# Changing a nanobody against a nucleotidyltransferase family protein

The target is a nucleotidyltransferase family protein from Thermodesulfobacteriota.

Target sequence: MSPSARSITISKKSPEPVPGTMEPCDVAGIILAAGRSRRMGSNKLLLDYRGKPILQHVINTVRCSSLAPLVLVLGAEGDRVRSLVDTNGIELVDNKEHERGYGISLQTGLDALRHPCRGAMFLLGDQPLVTPATLGRLLAAFDAEPDRWVAPSYLGRRGNPVITPSCWFDKIYALTGDSGPRAHLKDPAARLKLVEVDDEGVVFDIDRPEDYERLCRM

Starting nanobody binder, numbered sequentially: QVQLVESGGGLVQAGGSLRLSCAASGFTFKYYNMGWYRQAPGKQRELVAAISTGGITDYADFVKGRFTISRGNAKNTVYLQMNSLSVEDTAVYYCATFLHYRLRGSPVDFWGQGTQVTVSS

Predicted starting complex, target first:
Amino acid sequence: MSPSARSITISKKSPEPVPGTMEPCDVAGIILAAGRSRRMGSNKLLLDYRGKPILQHVINTVRCSSLAPLVLVLGAEGDRVRSLVDTNGIELVDNKEHERGYGISLQTGLDALRHPCRGAMFLLGDQPLVTPATLGRLLAAFDAEPDRWVAPSYLGRRGNPVITPSCWFDKIYALTGDSGPRAHLKDPAARLKLVEVDDEGVVFDIDRPEDYERLCRM
Amino acid sequence: QVQLVESGGGLVQAGGSLRLSCAASGFTFKYYNMGWYRQAPGKQRELVAAISTGGITDYADFVKGRFTISRGNAKNTVYLQMNSLSVEDTAVYYCATFLHYRLRGSPVDFWGQGTQVTVSS
């Protein structure tokens, strides 16, 4: 048959239906490790704590949880992290625009997800004291009400990590600059669920040398 | 098994309206971004409209405010209200599902079989 006869009426082949069932995956774990360490003089996430880099403690805690899939968002020192931290079973992504702020790191983490999830837990790479029990309690609260944001509270202070329900992911893509999910947590539509925990790790991060000194005394 | 079944296509005069529906099954609908694409004879398939899990919408420039995408999560259905139709809107319209969360620029992961829309002058 000549091509000209077929080109009059021929359209591209329709996509074939994909057999099987698409089920949402669990709550994804997204570790944010793209921040700068200017006030520390070195990469704080690679500082030693109890024989391991600070970031390794966060990774180990996340591995003990039911979070899946796991994503680690890296900044400018991604190669050093890869060489010094055991990231087996975790997808690593580089935020090439890491200097443009915290919101871009959240978006980079979401872009790495290859299947729909019920939600995402955003964990800070500089909070090594957060416990697996805390993650379990946050996940249980989320499972009970999967359309609500979930965050921990320690002695009345809201902390991290935060679970974002998937119906709010589009609003993560609207974040600009150094905005975090905090702006959305104040929105009454978020219906934020606070989970009181006996875990100071949810409000303890390493930002200055004094924080690291305190961590090492613990 | 994933299925996307379009309906509501047909023949309409220029200036008229149609409402397309896409019934989805085989997955938990509320967790997926949805969209409508179209393909005219001899042209490539192109995005018409997309809607996120949270209800944010995105439209191709040629829509010019004439079409509205919406979703009914309780009914597992996505809709395309098409007003002020012109001959250039003649195409097969396909329902689509996206696995990725970024609405603009995401590849389509699953397609429906399509429904014909024909606009006569």

All structures, and all verdicts on whether binding rises, falls or holds, are computed rather than measured.

## Trial 1: asparagine in place of Thr53, glycine in place of Tyr101

True or false: these two changes would boost the binder's affinity?

Prediction: true, affinity goes up.

In the binder's CDR2 loop, Asn53 keeps threonine's hydrogen bond to the backbone of target Ser166. In CDR3, Tyr101 lies against target Leu113, Pro116, Phe169 and Tyr173 and bonds to the Cys117 backbone, whereas glycine only grazes Tyr173. The binder repositions, but the contacts do not explain the gain. Both changes enter the working design.

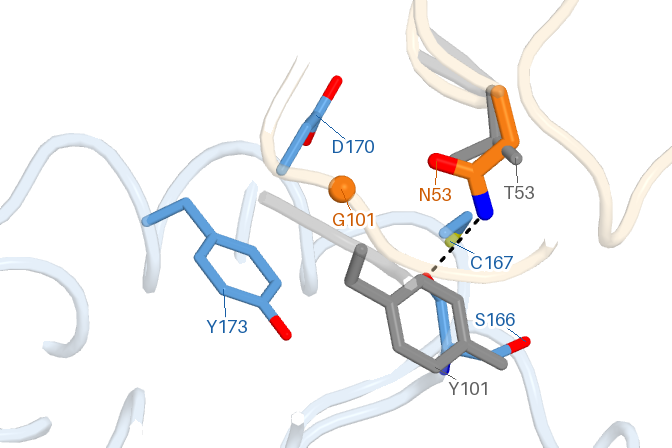
Gly101 and Asn53 (orange) with the overlaid old binder's side chains (gray), near target Ser166 and Tyr173 (blue). Each close-up shows one of several predicted models, with close polar atoms joined by dashes; some don't hold up in repeat predictions, and the text doesn't count them.

## Trial 2: arginine in place of Tyr31

In what direction, if any, would Arg31 move binding?

Prediction: sharply downward.

Tyr31, in CDR1, rests on target Pro116 and Ser166. With arginine, the binder cannot be placed reliably. A flexible, charged chain may be a poor substitute for a ring against proline. Tyr31 stays.

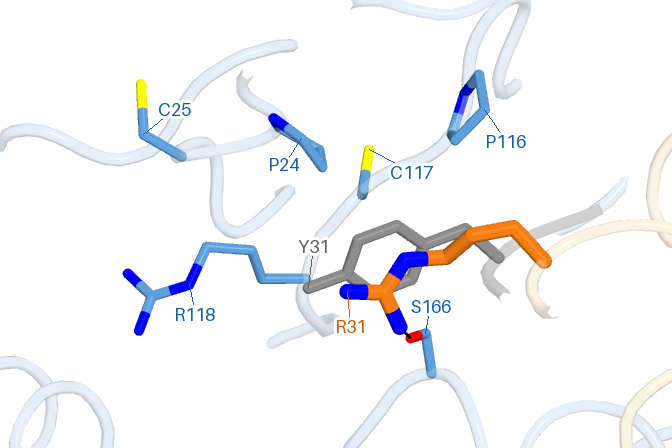
Arginine in place of Tyr31, near target Pro116, Arg118 and Ser166.

## Trial 3: leucine in place of Tyr31

For the Leu31 variant, which way does binding go, if either?

Prediction: downward, binding deteriorates.

Leucine keeps tyrosine's contact with target Pro116 but exchanges Ser166 for Pro24. The shifted binder gains packing on target Met22 and loses Gly54's backbone hydrogen bond to target Asp170. Hydrophobicity alone seems insufficient here, and the change is dropped.

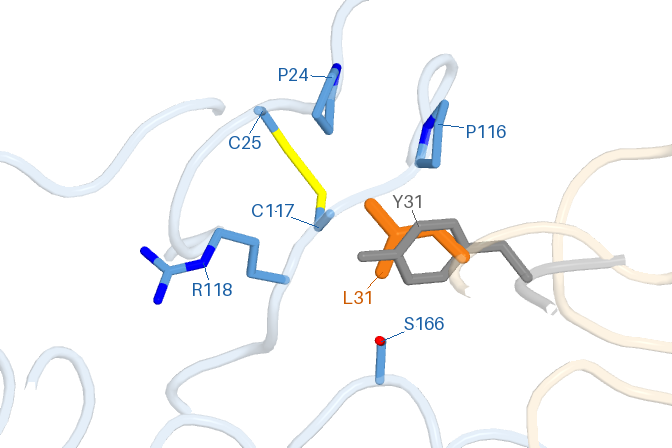
Leucine in place of Tyr31, near target Pro24, Pro116 and Ser166.

## Trial 4: arginine in place of Lys30, serine in place of Ile56

How does this pair look for binding?

Prediction: promising, binding improves.

In CDR1, Lys30 has no stable partner, while arginine forms a salt bridge with target Glu23. In CDR2, Ile56 leans on target Asp170 and Lys171, while serine hydrogen-bonds to both, although binder Gly54 loses its bond to Asp170. A small hydroxyl plausibly suits this charged patch, but neither change can take the credit from this trial alone. Both are carried forward.

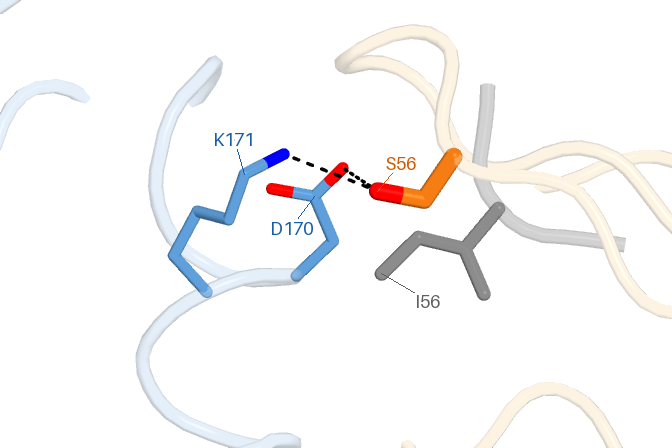
Serine in place of Ile56, beside target Asp170 and Lys171.

## Trial 5: tyrosine in place of Ser52

Does Tyr52 weaken or strengthen the association?

Prediction: it does neither.

Tyrosine preserves this CDR2 position's packing against target Asp170 but gives up serine's hydrogen bond. As the binder moves, its Ser56 loses some contact with Asp170, while its His100 reaches target Leu110 and Leu113. Gains and losses may cancel. The working design keeps Ser52.

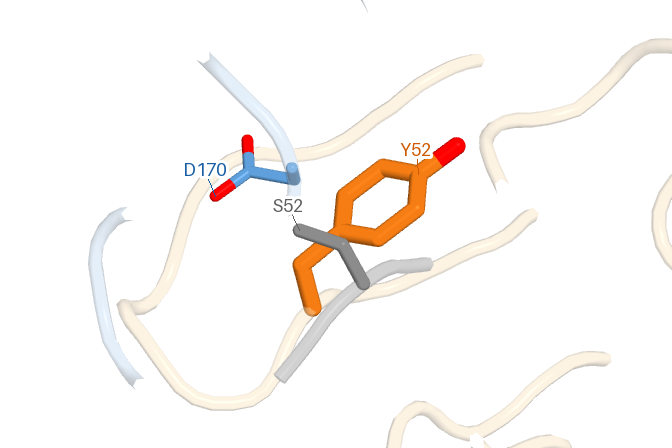
Tyrosine in place of Ser52, beside target Asp170.

## Trial 6: phenylalanine in place of Arg102

True or false: Phe102 would raise affinity?

Prediction: false, affinity goes down.

Arg102, in CDR3, hydrogen-bonds to target Gln107 and lies against Tyr173. Phenylalanine only brushes target Asp170, and binder Arg30 loses its salt bridge. Arginine's long reach and polar tip probably matter here, and it stays.

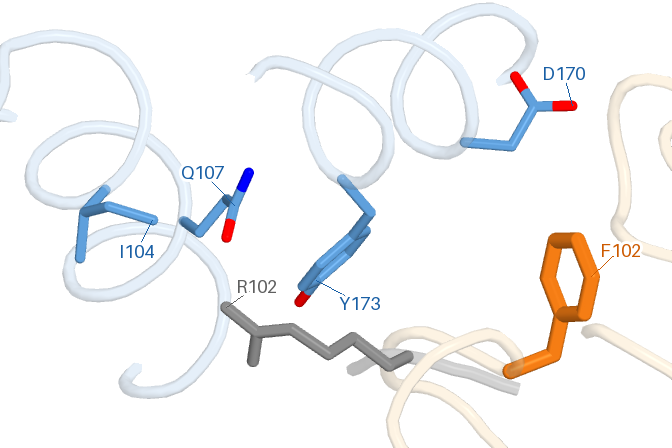
Phenylalanine in place of Arg102, near target Gln107, Asp170 and Tyr173.

## Trial 7: glycine in place of Asp109

In what direction, if any, would Gly109 move binding?

Prediction: upward.

Asp109, in CDR3, hardly reaches target Pro15, and glycine has no lasting contact, so the effect is probably indirect, perhaps through loop flexibility. CDR1 resettles, with Thr28 on target Pro24, Tyr32 on target Met22, and Tyr31 leaving target Pro116 and Ser166 for Arg118. Binder Arg30 parts from target Glu23. Gly109 joins the working design.

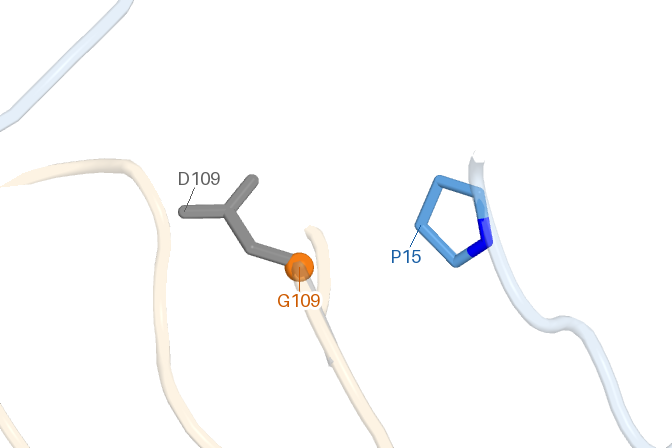
Glycine in place of Asp109, near target Pro15, with the old binder overlaid on the new pose.

## Trial 8: serine in place of Asn53, tyrosine in place of Phe110

For this double variant, what is the direction of any change in binding?

Prediction: downward, binding deteriorates.

Asn53 hydrogen-bonds to target Ser166, whereas the shorter serine only skims Ser166 and Cys167. In CDR3, either ring at position 110 sits against target Met22. The lost bond is a plausible cause, though the added tyrosine hydroxyl could contribute. Neither change is kept.

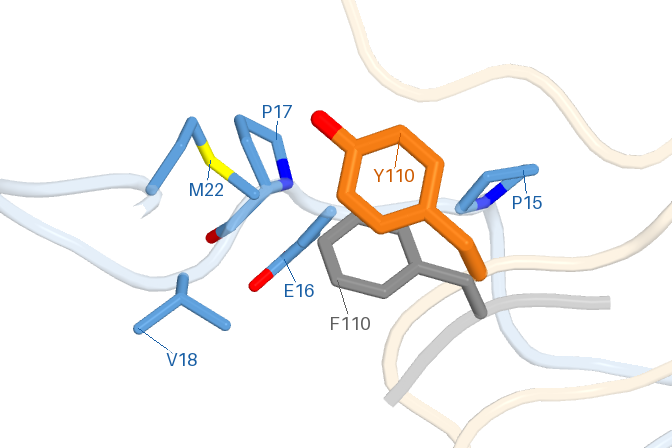
Tyrosine in place of Phe110, near target Pro17 and Met22.

## Trial 9: tyrosine in place of Gly54, tryptophan in place of Phe98

How do these larger side chains look for binding?

Prediction: poor, binding deteriorates.

Gly54, in CDR2, grazes target Cys167 and Asp170, while tyrosine settles against Cys167. In CDR3, tryptophan loses Phe98's faint contact with target Pro116. The binder picks up target Pro17, Pro19 and Gly20 but sheds CDR1 packing on Met22, Pro24 and Arg118, apparently a costly exchange. Both changes are dropped.

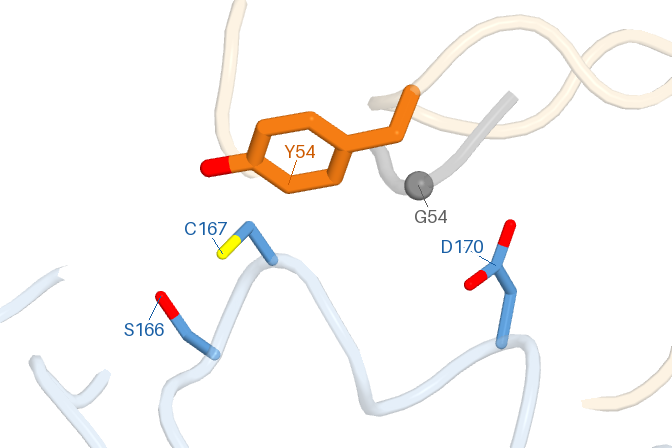
Tyrosine in place of Gly54, near target Ser166, Cys167 and Asp170.

## Trial 10: isoleucine in place of Asn53

Does Ile53 weaken or strengthen the association?

Prediction: it weakens it.

Isoleucine fits against target Ser166 and Cys167, but its hydrocarbon side chain cannot reproduce asparagine's hydrogen bond to Ser166. That bond appears to be worth more than the packing, and Asn53 stays.

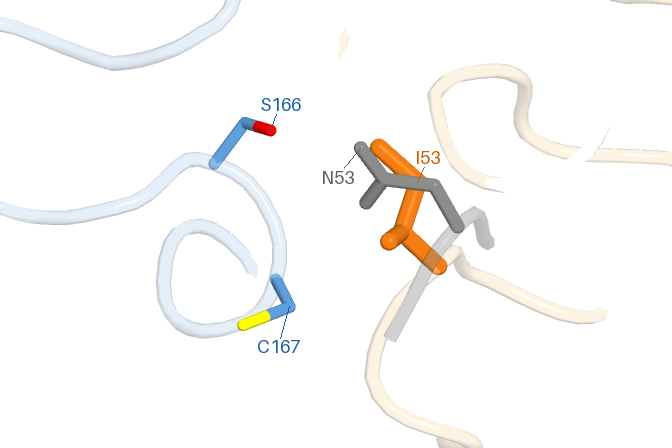
Isoleucine in place of Asn53, beside target Ser166 and Cys167.

## Trial 11: leucine in place of Gly26, aspartate in place of Tyr31

True or false: these CDR1 changes would boost affinity?

Prediction: false, affinity falls steeply.

In the working design, Gly26 brushes target Met22, and Tyr31 rests on target Pro24 and Arg118. The variant yields no trustworthy placement. Losing the ring would fit the earlier results at position 31, but replacing glycine could also strain the loop. Neither change is adopted.

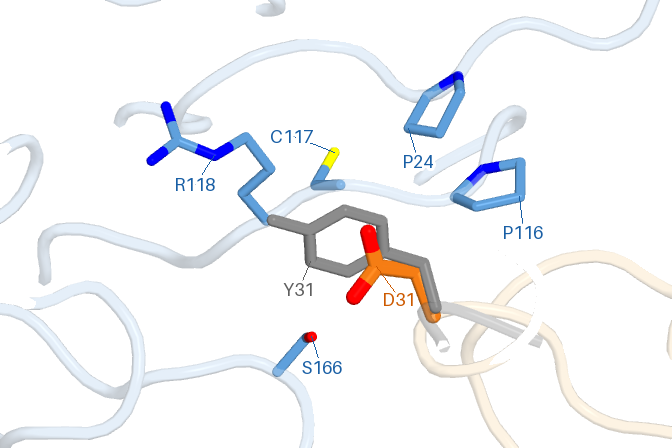
Aspartate in place of Tyr31, near target Pro24, Pro116 and Arg118.

## Trial 12: lysine in place of Arg30

Which way, if any, would returning to Lys30 move binding?

Prediction: neither way, it stays about level.

Arg30 now forms a salt bridge with target Asp147, which lysine scarcely reaches. Binder His100 also loses contact with target Leu113 and Arg114. These interactions seem dispensable, suggesting that Ser56 may matter more in trial 4. Arg30 remains.

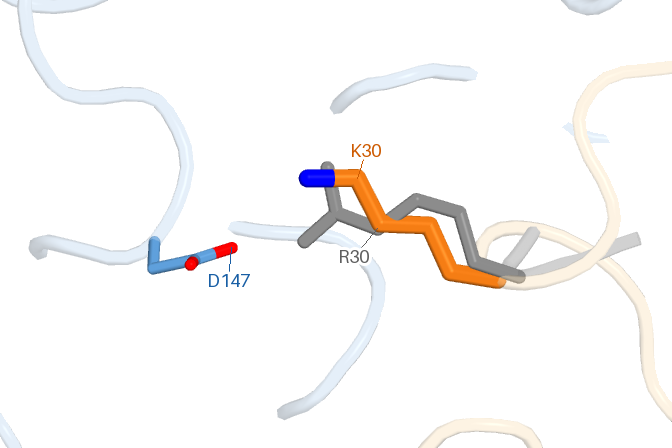
Lysine in place of Arg30, near target Asp147.

## Trial 13: serine in place of Gly101

For the Ser101 variant, which way does binding go, if either?

Prediction: upward, binding improves.

Where glycine only grazes target Tyr173, serine nestles against both Phe169 and Tyr173, and the backbone of binder Arg102 gains a hydrogen bond to Tyr173. Binder Thr28, Ser52 and His100 give up some contact. Serine may fill space that glycine leaves empty without demanding as much room as tyrosine. It is carried forward.

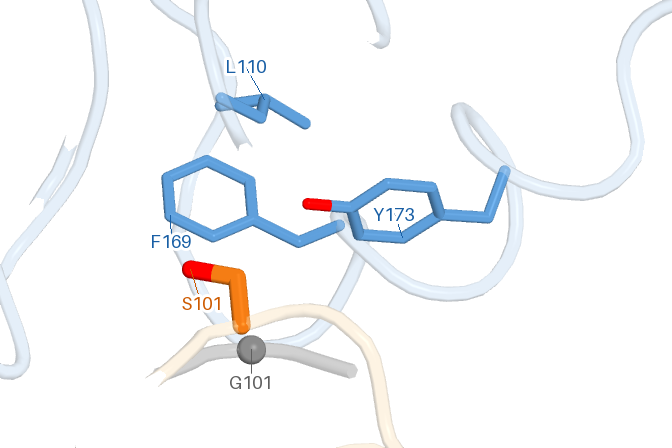
Serine in place of Gly101, near target Leu110, Phe169 and Tyr173.

## Trial 14: serine in place of Leu99

How does Ser99 look for binding?

Prediction: unremarkable, with binding essentially unchanged.

Leu99, in CDR3, lightly touches target Arg114, His115 and Pro116. Ser99 instead makes a backbone-to-backbone hydrogen bond with His115. Such a bond may bring little net benefit when it replaces bonds to water. Leu99 stays.

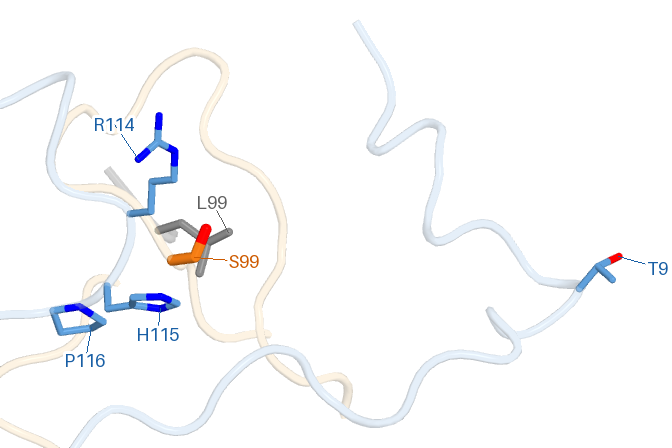
Serine in place of Leu99, near target Arg114, His115 and Pro116.

## Trial 15: glycine in place of Thr28, isoleucine in place of Tyr31

Does this CDR1 pair weaken or strengthen the association?

Prediction: it weakens it.

Glycine removes Thr28's hydrogen bond to target Glu23. Isoleucine retains tyrosine's contacts with target Pro24 and Arg118 and adds Pro116 and Cys117, while binder Arg102 loses its backbone bond to target Tyr173. Either the missing bonds or the missing ring could be responsible. Neither change is kept.

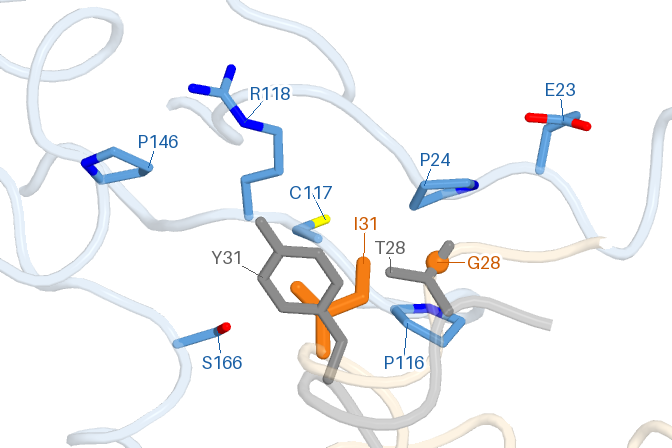
Isoleucine in place of Tyr31 and glycine in place of Thr28, near target Glu23, Pro24 and Arg118.

## What this target wants from a binder

The best design overall is the working design from trial 13, predicted to bind far better than the start. It carries Arg30, Asn53, Ser56, Ser101 and Gly109.

Final sequence: QVQLVESGGGLVQAGGSLRLSCAASGFTFRYYNMGWYRQAPGKQRELVAAISNGGSTDYADFVKGRFTISRGNAKNTVYLQMNSLSVEDTAVYYCATFLHSRLRGSPVGFWGQGTQVTVSS

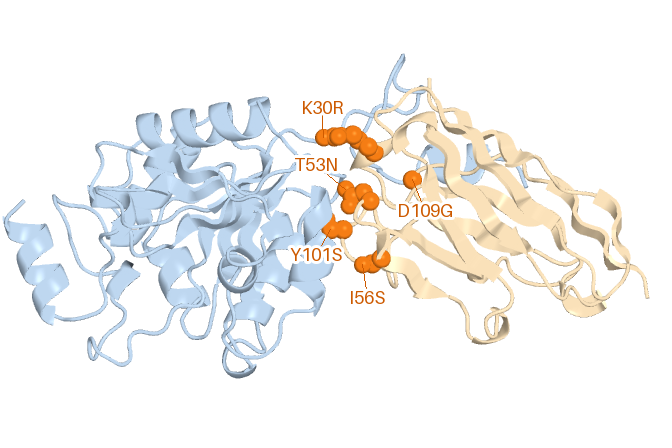
The final complex, with the target pale blue, the binder pale orange and side chains that differ from the start as orange spheres.

In CDR1, the predictions favor aromatic packing: Tyr31 on target Pro24 and Arg118, with Phe27 and Tyr32 joining CDR3's Phe110 around target Met22. In CDR2, they favor compact hydrogen-bonding side chains, with Asn53 at target Ser166, and Ser52 and Ser56 at target Asp170.

In CDR3, they favor a small serine at 101 against target Phe169 and Tyr173, glycine at 109, and arginine at 102, which ends up against target Tyr173 and salt-bridged to Asp111. Binder positions 30, 52 and 99 tolerate the alternatives tried.

The predictions argue against a charged or aliphatic replacement for Tyr31, and against hydrophobic replacements for Asn53 or Arg102. Extra bulk at binder positions 54 and 98 is also disfavored, at least in combination.